# Mutations in a nanobody designed against the molybdopterin synthase sulfur carrier subunit

The target was the molybdopterin synthase sulfur carrier subunit from Bacteroidota: MIQLLFFGITQDIVKQHKIDLKIEKSILVSELKSMLFKQYPALKKFSTFAVAVNEKYATEDTLINDNDVVAIIPPVSGG

The starting nanobody, numbered sequentially rather than by an antibody scheme, was: DVQLVESGGGLVQPGGSLRLSCAASGFIFILADMGWFRQAPGKEREFIGAIGGLEGETFYAISEKGRFTISRDNSKNTLYLQMNSLRPEDTAVYYCAKTRPGSGRYESDYVYWGQGTLVTVSS

Structure prediction before any mutation:
């Protein structure tokens, strides 16, 4: 079970701040993003969001393990 | 590794003011809920209050009628506690604390601690 945390526009799109997701094995950030885009197609339009795993920035190849906390952080570069 | 380092403690006269700082590293500061605690000699550790990460909303457990203000500077990864109108009973070791990722902001959710900074309020 992992926790997905959503902020700003990403929270508005999924209508929740936190979603618990069951995983059978460790998954890559890229795989998680693919799953989210299928469930919430509107997220794909804002695909510049950053991903953090346990409060550290992650890449597409970062491994997500059971009990990890994954934050979906909206873009801030527009500031 | 999470590191929290308090500074700014010292001796201050009653009625004075003091600002404590907590330098944070090892995590994305803006994602973290942060809090301040204090422990007076011979007493249990007391939760002062918390500040949220991205939203920055403050919550105070101590009924100090606005004497203490928690703030953060996300560009400097620094948490602050402004203490005004200090009294001898404010004498304590003050601790900066951080919750686990994804946990709440209640007193029991804090698991990472600084070493503390001593504040002494005396003539």
């Amino acid at each position: 079970m992992i926790q997905l945390l959503f902020f700003g526009i990403t929270q508005d799109i999924v209508k929740q701040h936190k979603i618990d997701l069951k995983i059978e094995k460790s998954i890559l950030v890229s795989e998680l993003k693919s799953m989210l885009f299928k469930q919430y197609p509107a997220l794909k339009k804002f695909s510049t969001f950053a991903v953090a795993v346990n409060e550290k920035y992650a890449t597409e190849d970062t491994l997500i393990n059971d009990n990890d906390v994954v934050a979906i952080i909206p873009p801030v570069s527009g500031g | 590794d999470v590191q929290l380092v308090e500074s700014g403690g010292g001796l201050v006269q009653p009625g004075g003011s003091l600002r404590l700082s907590c330098a944070a590293s090892g995590f994305i500061f803006i994602l973290a809920d942060m809090g301040w605690f204090r422990q007076a000699p011979g007493k249990e550790r007391e939760f002062i209050g918390a500040i949220g990460g991205l939203e920055g909303e403050t919550f105070y457990a101590i009924s100090e009628k606005g004497r203490f203000t928690i703030s953060r500077d996300n560009s400097k990864n620094t948490l602050y506690l402004q203490m005004n109108s200090l009294r001898p009973e404010d004498t304590a070791v003050y601790y900066c604390a951080k919750t686990r990722p994804g946990s709440g902001r209640y007193e029991s959710d804090y698991v990472y601690w600084g070493q503390g900074t001593l504040v002494t309020v005396s003539s």

All structures and outcomes below were computational predictions, and none was measured in a laboratory.

## A32K/L54Y

In the starting binder, A32 in CDR1 grazed target E55, and L54 in CDR2 rested against target F7. With lysine and tyrosine in their places, computed binding went down. The variant had no reliable pose, so its contacts could not show which mutation was responsible.

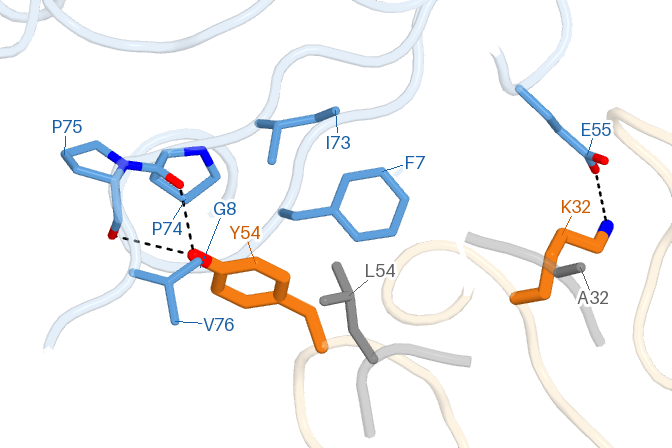
L54Y and A32K near target F7, E55, I73 and P74, with old side chains in gray, new ones in orange and target residues in blue. Dashes in these pictures mark polar contacts in a single prediction; the description keeps to bonds found in a majority of the models.

## I28M/P101V/G102D

Binder I28 made a backbone-to-backbone hydrogen bond with target E55 and packed against target E55, K56 and Y57. In CDR3, P101 lay against target N54, E55 and V69, while G102 brushed target Q3, L5 and V69. The triple mutant ranked far lower than the baseline and could not be placed with confidence. One possible cost was bringing an aspartate toward the hydrophobic target L5 and V69.

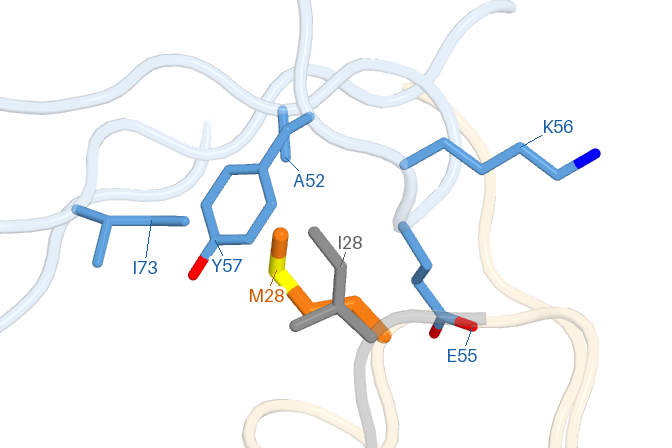
I28M laid onto the baseline pose, beside target E55, K56 and Y57.

## F27Y/I28R/L31F/P101K

This variant again replaced binder I28 and P101, along with F27, which skimmed target E55, and L31, which packed against target F7, E55, A71 and I73. It was far inferior by the score, and no dependable complex emerged. Adding positive charges near target E55 was apparently not enough to offset changes to the existing packing.

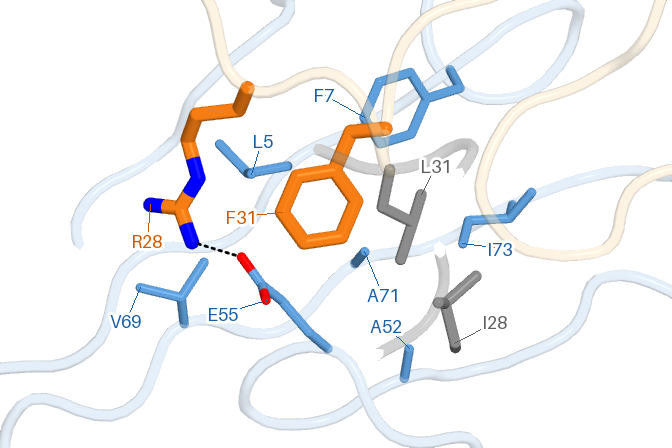
L31F and I28R among target F7, E55, A71 and I73.

## I28L/L54Y

Binder I28, lying along target E55, K56 and Y57, became its isomer leucine, and L54, on target F7, became tyrosine. Computed binding went up, and the variant became the baseline.

L28 kept the backbone hydrogen bond and the same packing partners, while Y54 reached target P74 as well as F7. An aromatic ring may cover this nonpolar patch more fully, although neither mutation was tested alone. Since L54Y was accepted here, A32K became the likelier cause of the earlier loss.

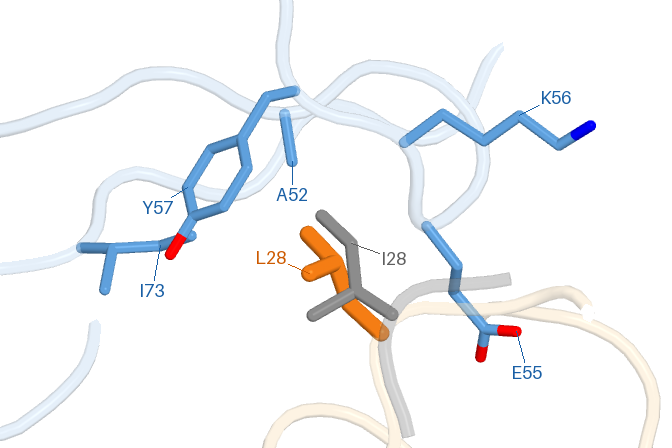
I28L beside target E55, K56 and Y57.

## F27K/L28N/L31K

Three hydrophobic CDR1 residues were made polar or charged. All had touched target E55, F27 only lightly, and L31 had also met target F7, A71 and I73. Computed binding fell steeply, leaving no trustworthy pose. Burying a lysine against those nonpolar residues would be costly, which may have contributed.

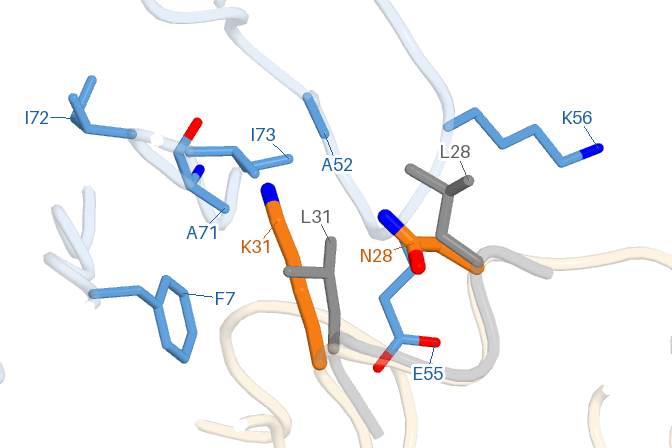
L31K and L28N laid onto the baseline pose, near target F7, E55, A71 and I73.

## L28T/L31H/G102L

The binder's two CDR1 leucines, both packed against target E55, became threonine and histidine. G102, in faint contact with target Q3, L5 and V69, became leucine. The variant ranked far lower, and its placement was uncertain. Extra hydrophobic surface in CDR3 seemingly could not compensate for a more polar CDR1, and may itself have been unwelcome.

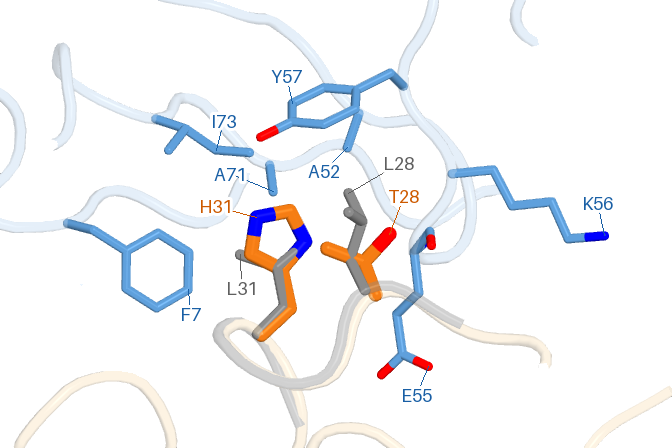
L31H and L28T superimposed on the baseline pose, with target F7, E55, Y57 and I73.

## G26S/L28Y/K98I

Binder G26 had grazed target K56, L28 had lain along target E55 through Y57, and K98 in CDR3 had formed a salt bridge with target E55. Replacing all three sent computed binding sharply down. No pose was reliable, but isoleucine cannot pair with a carboxylate, so loss of the salt bridge was a plausible contributor, as was the bulk of Y28.

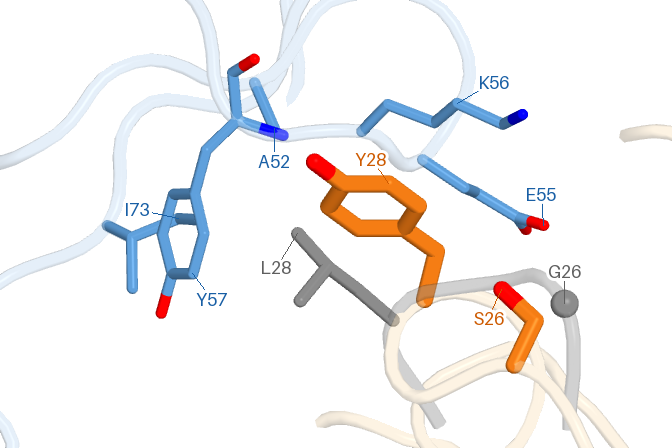
L28Y and G26S laid onto the baseline pose, near target E55, K56 and Y57.

## L28F/A32I/Y54F

Larger side chains replaced binder L28, on target E55 through Y57, and A32, at the edge of target E55. Y54, on target F7 and P74, lost its hydroxyl. By the score the result was far inferior, with no well-defined complex. All three new residues were hydrophobic, which suggested that size and shape mattered too, perhaps because CDR1 had little spare room.

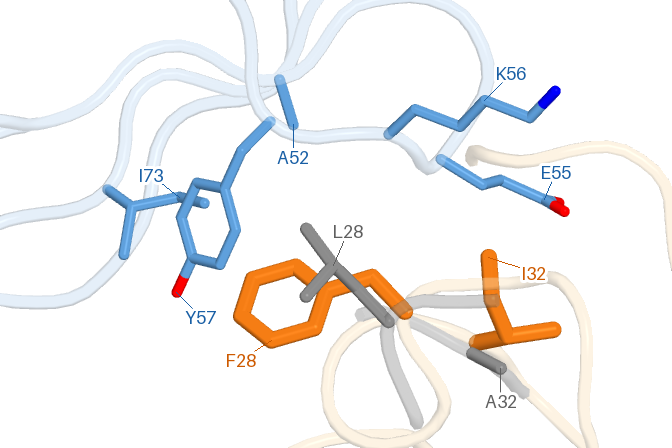
L28F and A32I with target A52, E55, K56 and Y57.

## F27M/L31Y/Y54N/P101A

These mutations spanned all three binder loops. F27 had brushed target E55, L31 and Y54 had shared target F7, and P101 had covered target N54, E55 and V69. The variant ranked far below the baseline. With several packing residues changed at once and no credible pose, the loss could not be traced to any one of them.

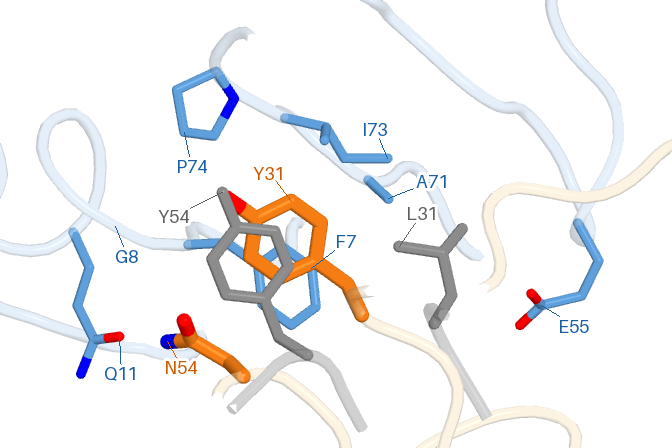
L31Y and Y54N near target F7, E55, I73 and P74.

## L28V/D33N

Binder L28, against target E55, K56 and Y57, was shortened to valine, and D33, which had no persistent target contact, became asparagine. This pair ranked higher and was carried forward.

V28 retained the backbone hydrogen bond and the same neighbors, and N33 still made no steady contact, so the contacts did not explain the gain. Valine may have suited the local backbone shape, or removing a negative charge may have eased the approach to target E55.

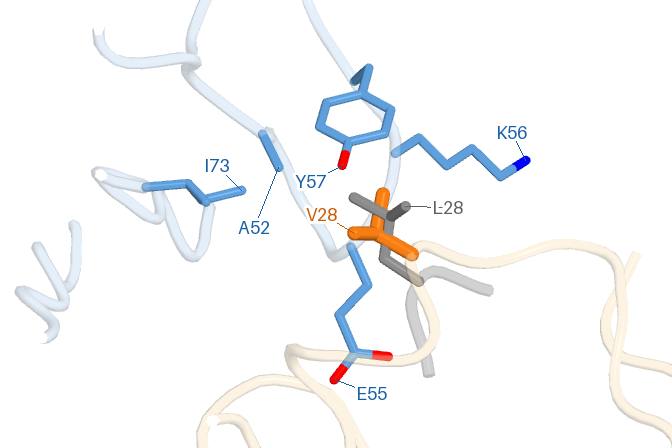
L28V beside target E55, K56 and Y57.

## V28L/Y54N/R100Y/G102L

Binder V28, on target E55 through Y57, reverted to leucine, and Y54, on target F7 and P74, became asparagine. In CDR3, R100 had made no lasting contact, and G102 had only skimmed target Q3, L5, E55 and V69. Computed binding dropped greatly, and the binder's position was unresolved. L28 had been tolerated before, so lost packing at position 54 or the CDR3 changes seemed likelier causes of so large a fall.

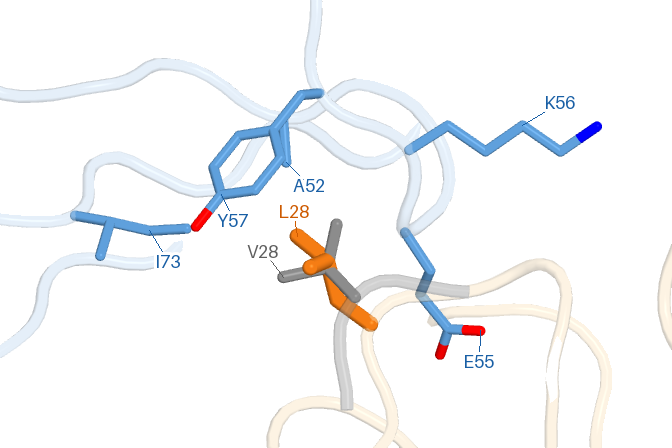
V28L with target A52, E55, K56 and Y57.

## Y54H/P101L

Histidine replaced binder Y54, which lay on target F7 and P74, and leucine replaced P101, which lay on target N54, E55 and V69. The variant proved far inferior by the score and lacked a dependable pose. The more polar histidine may have suited target F7 poorly, or losing proline may have loosened CDR3; this pair alone could not distinguish the two.

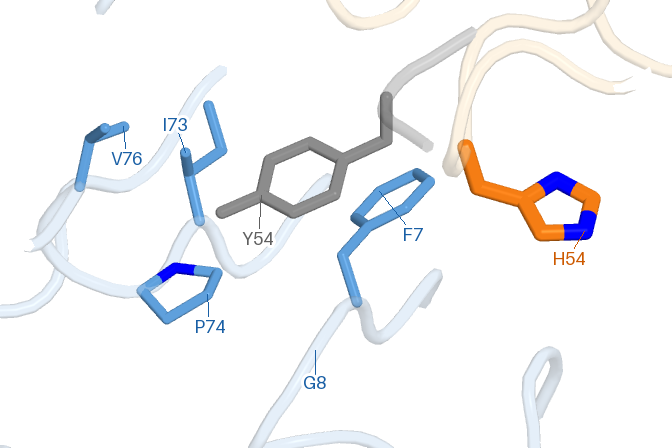
Y54H laid onto the baseline pose, near target F7, I73 and P74.

## F29L/G53A/Y54I

Binder F29 and G53 had no steady target contacts, whereas Y54 packed against target F7 and P74. With all three mutated, computed binding rose, giving a new baseline.

A53 now touched target F7, and I54 packed against target F7 and I73. The binder's own E55 gained a hydrogen bond to the backbone of target G8. CDR1 contacts also shifted: L31 left target F7 and gained target K56 and Y57, while V28 stopped packing against target E55 and K56. Two compact aliphatic residues may have seated CDR2 better around target F7, though a contribution from F29L could not be excluded.

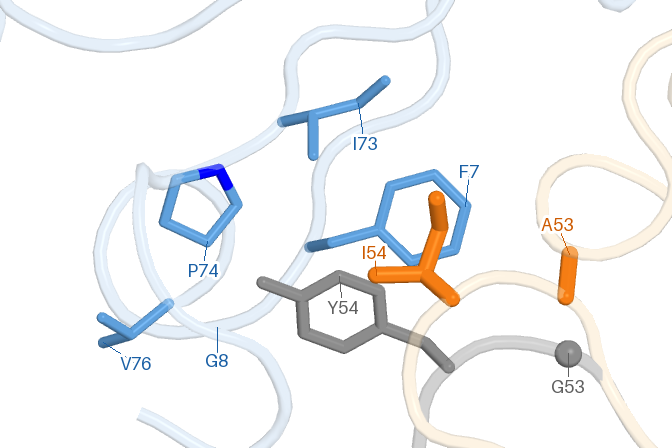
Y54I and G53A with target F7, G8, I73 and P74.

## I30E/E57D/P101L/Y106S

Binder I30 had grazed target Y57, and P101 had packed against target N54, E55 and V69. Binder E57 and Y106 had no stable partners on the target. The variant was superior by the score, and all four mutations were kept.

E30 formed a hydrogen bond to target Y57, L101 packed against target N54 and E55 but not V69, and binder L31 gained target A52. D57 and S106 made no steady contact. The new hydrogen bond was a plausible, though unisolated, source of the gain. Acceptance of P101L here also pointed toward histidine as the difficulty in Y54H/P101L, although the surrounding sequence differed.

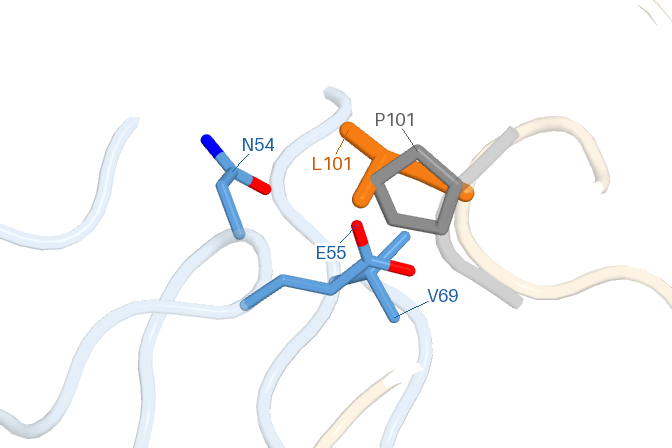
P101L beside target N54, E55 and V69.

## E30I/I54L

Binder E30, hydrogen bonded to target Y57, and I54, packed against target F7 and I73, both returned to their starting identities. The variant ranked lower. I30 made only glancing contact with target Y57, and binder L31 lost target A52, while L54 kept both partners. This pattern supported a role for the E30 hydrogen bond, without ruling out a poorer fit of leucine at position 54.

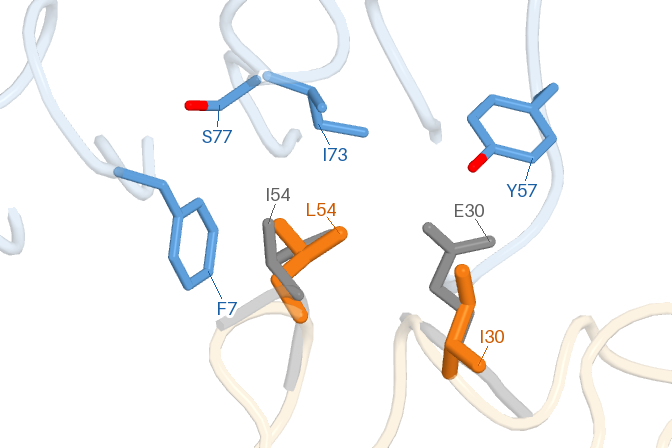
I54L and E30I with target F7, Y57 and I73.

## L31I/A32R/I54V/G56Q

In the baseline, binder L31 packed against target A52, E55, K56 and Y57, and A32 brushed target E55. I54 covered target F7 and I73, and G56 had no regular contact. Mutating the four brought computed binding far down, with no reliable pose to inspect. Both variants with a long basic residue at position 32 had now lost ground, hinting at crowding there, though altered packing at positions 31 and 54 could also have mattered.

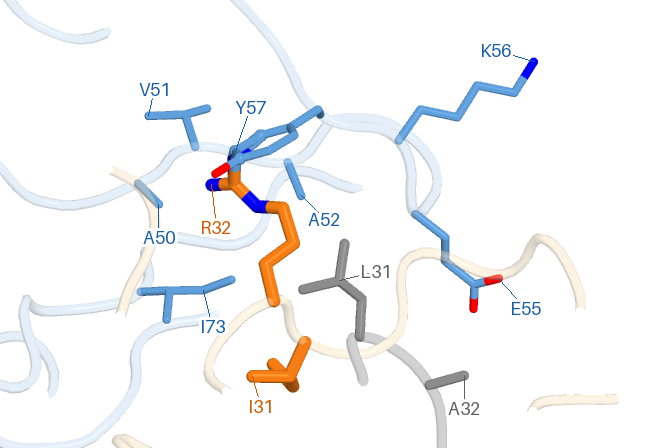
L31I and A32R near target A52, E55, K56 and Y57.

## F27P/E30Q/K98P/L101R

Three of these binder residues had met target E55: F27 lightly, K98 through its salt bridge and L101 by packing. E30 had bonded to target Y57. The variant ranked far lower and could not be confidently positioned. As with K98I, the salt-bridging lysine was gone, and two new prolines may also have distorted the backbone.

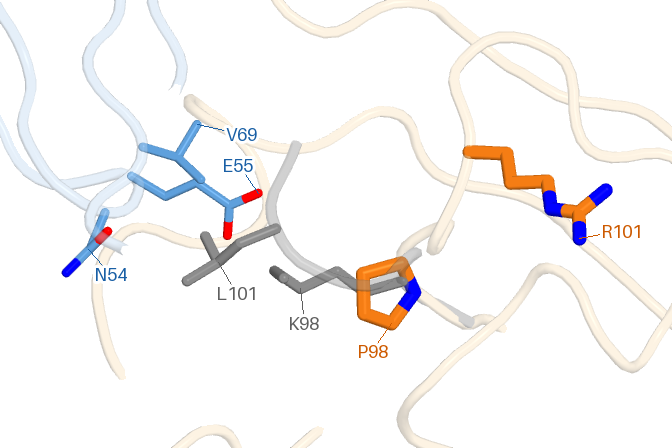
L101R and K98P superimposed on the baseline pose, beside target N54, E55 and V69.

## E55T/G102F

Binder E55 had hydrogen bonded to the backbone of target G8, and G102 had lightly touched target Q3, K18 and V69. With threonine and phenylalanine substituted, the design was far inferior by the score.

F102 packed against target L5, F7, E55, V69 and A71, and its backbone hydrogen bonded to target E55. However, T55 made no steady contact, and binder A53 lost target F7. The new ring may have competed with CDR2 for that surface, or the lost bond to target G8 may have been decisive. Additional contacts did not ensure a better prediction.

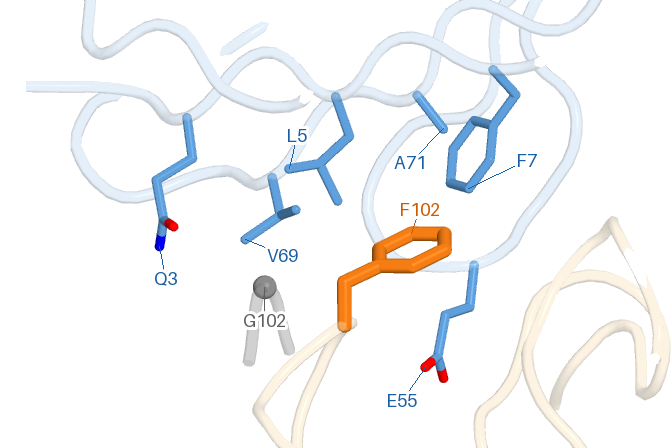
G102F among target L5, F7, E55, V69 and A71.

## The resulting design and what the predictions favored

The best design was the baseline established by I30E/E57D/P101L/Y106S: DVQLVESGGGLVQPGGSLRLSCAASGFVLELANMGWFRQAPGKEREFIGAIGAIEGDTFYAISEKGRFTISRDNSKNTLYLQMNSLRPEDTAVYYCAKTRLGSGRSESDYVYWGQGTLVTVSS

It carried I28V/F29L/I30E/D33N/G53A/L54I/E57D/P101L/Y106S and ranked far higher than the starting nanobody. Its interface was predicted with moderate confidence.

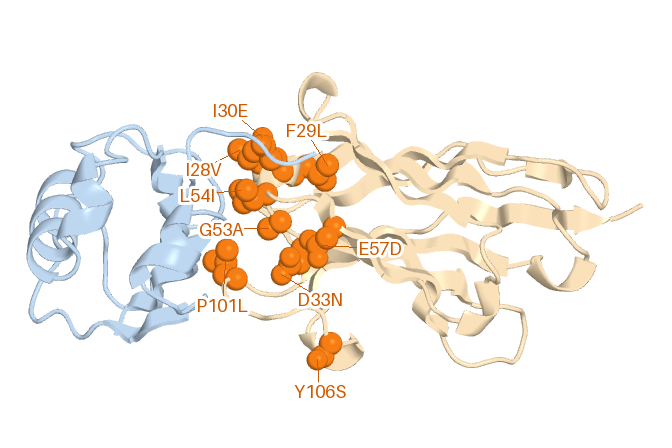
The whole final complex, with the target in pale blue, the binder in pale orange and side chains that differ from the start as orange spheres.

The predictions favored a binder that engaged two neighboring regions of the target. Along target N54 through Y57, they favored a compact aliphatic residue at binder position 28, with its backbone bonded to target E55, together with leucine at 31 and a glutamate at 30 able to bond to target Y57. From CDR3, K98 supplied the salt bridge to target E55, and leucine or proline at 101 provided packing. Around target F7 and I73, the preferred arrangement was alanine at binder position 53, a hydrophobic residue such as isoleucine at 54, and glutamate at 55 reaching the backbone of target G8.

The predictions disfavored variants with polar or aromatic residues at binder positions 28 and 31, larger residues at 32 or 102, asparagine or histidine at 54, or replacement of binder K98 or E55. Because every variant combined several mutations, these preferences were inferred from patterns across variants and were not established for single residues.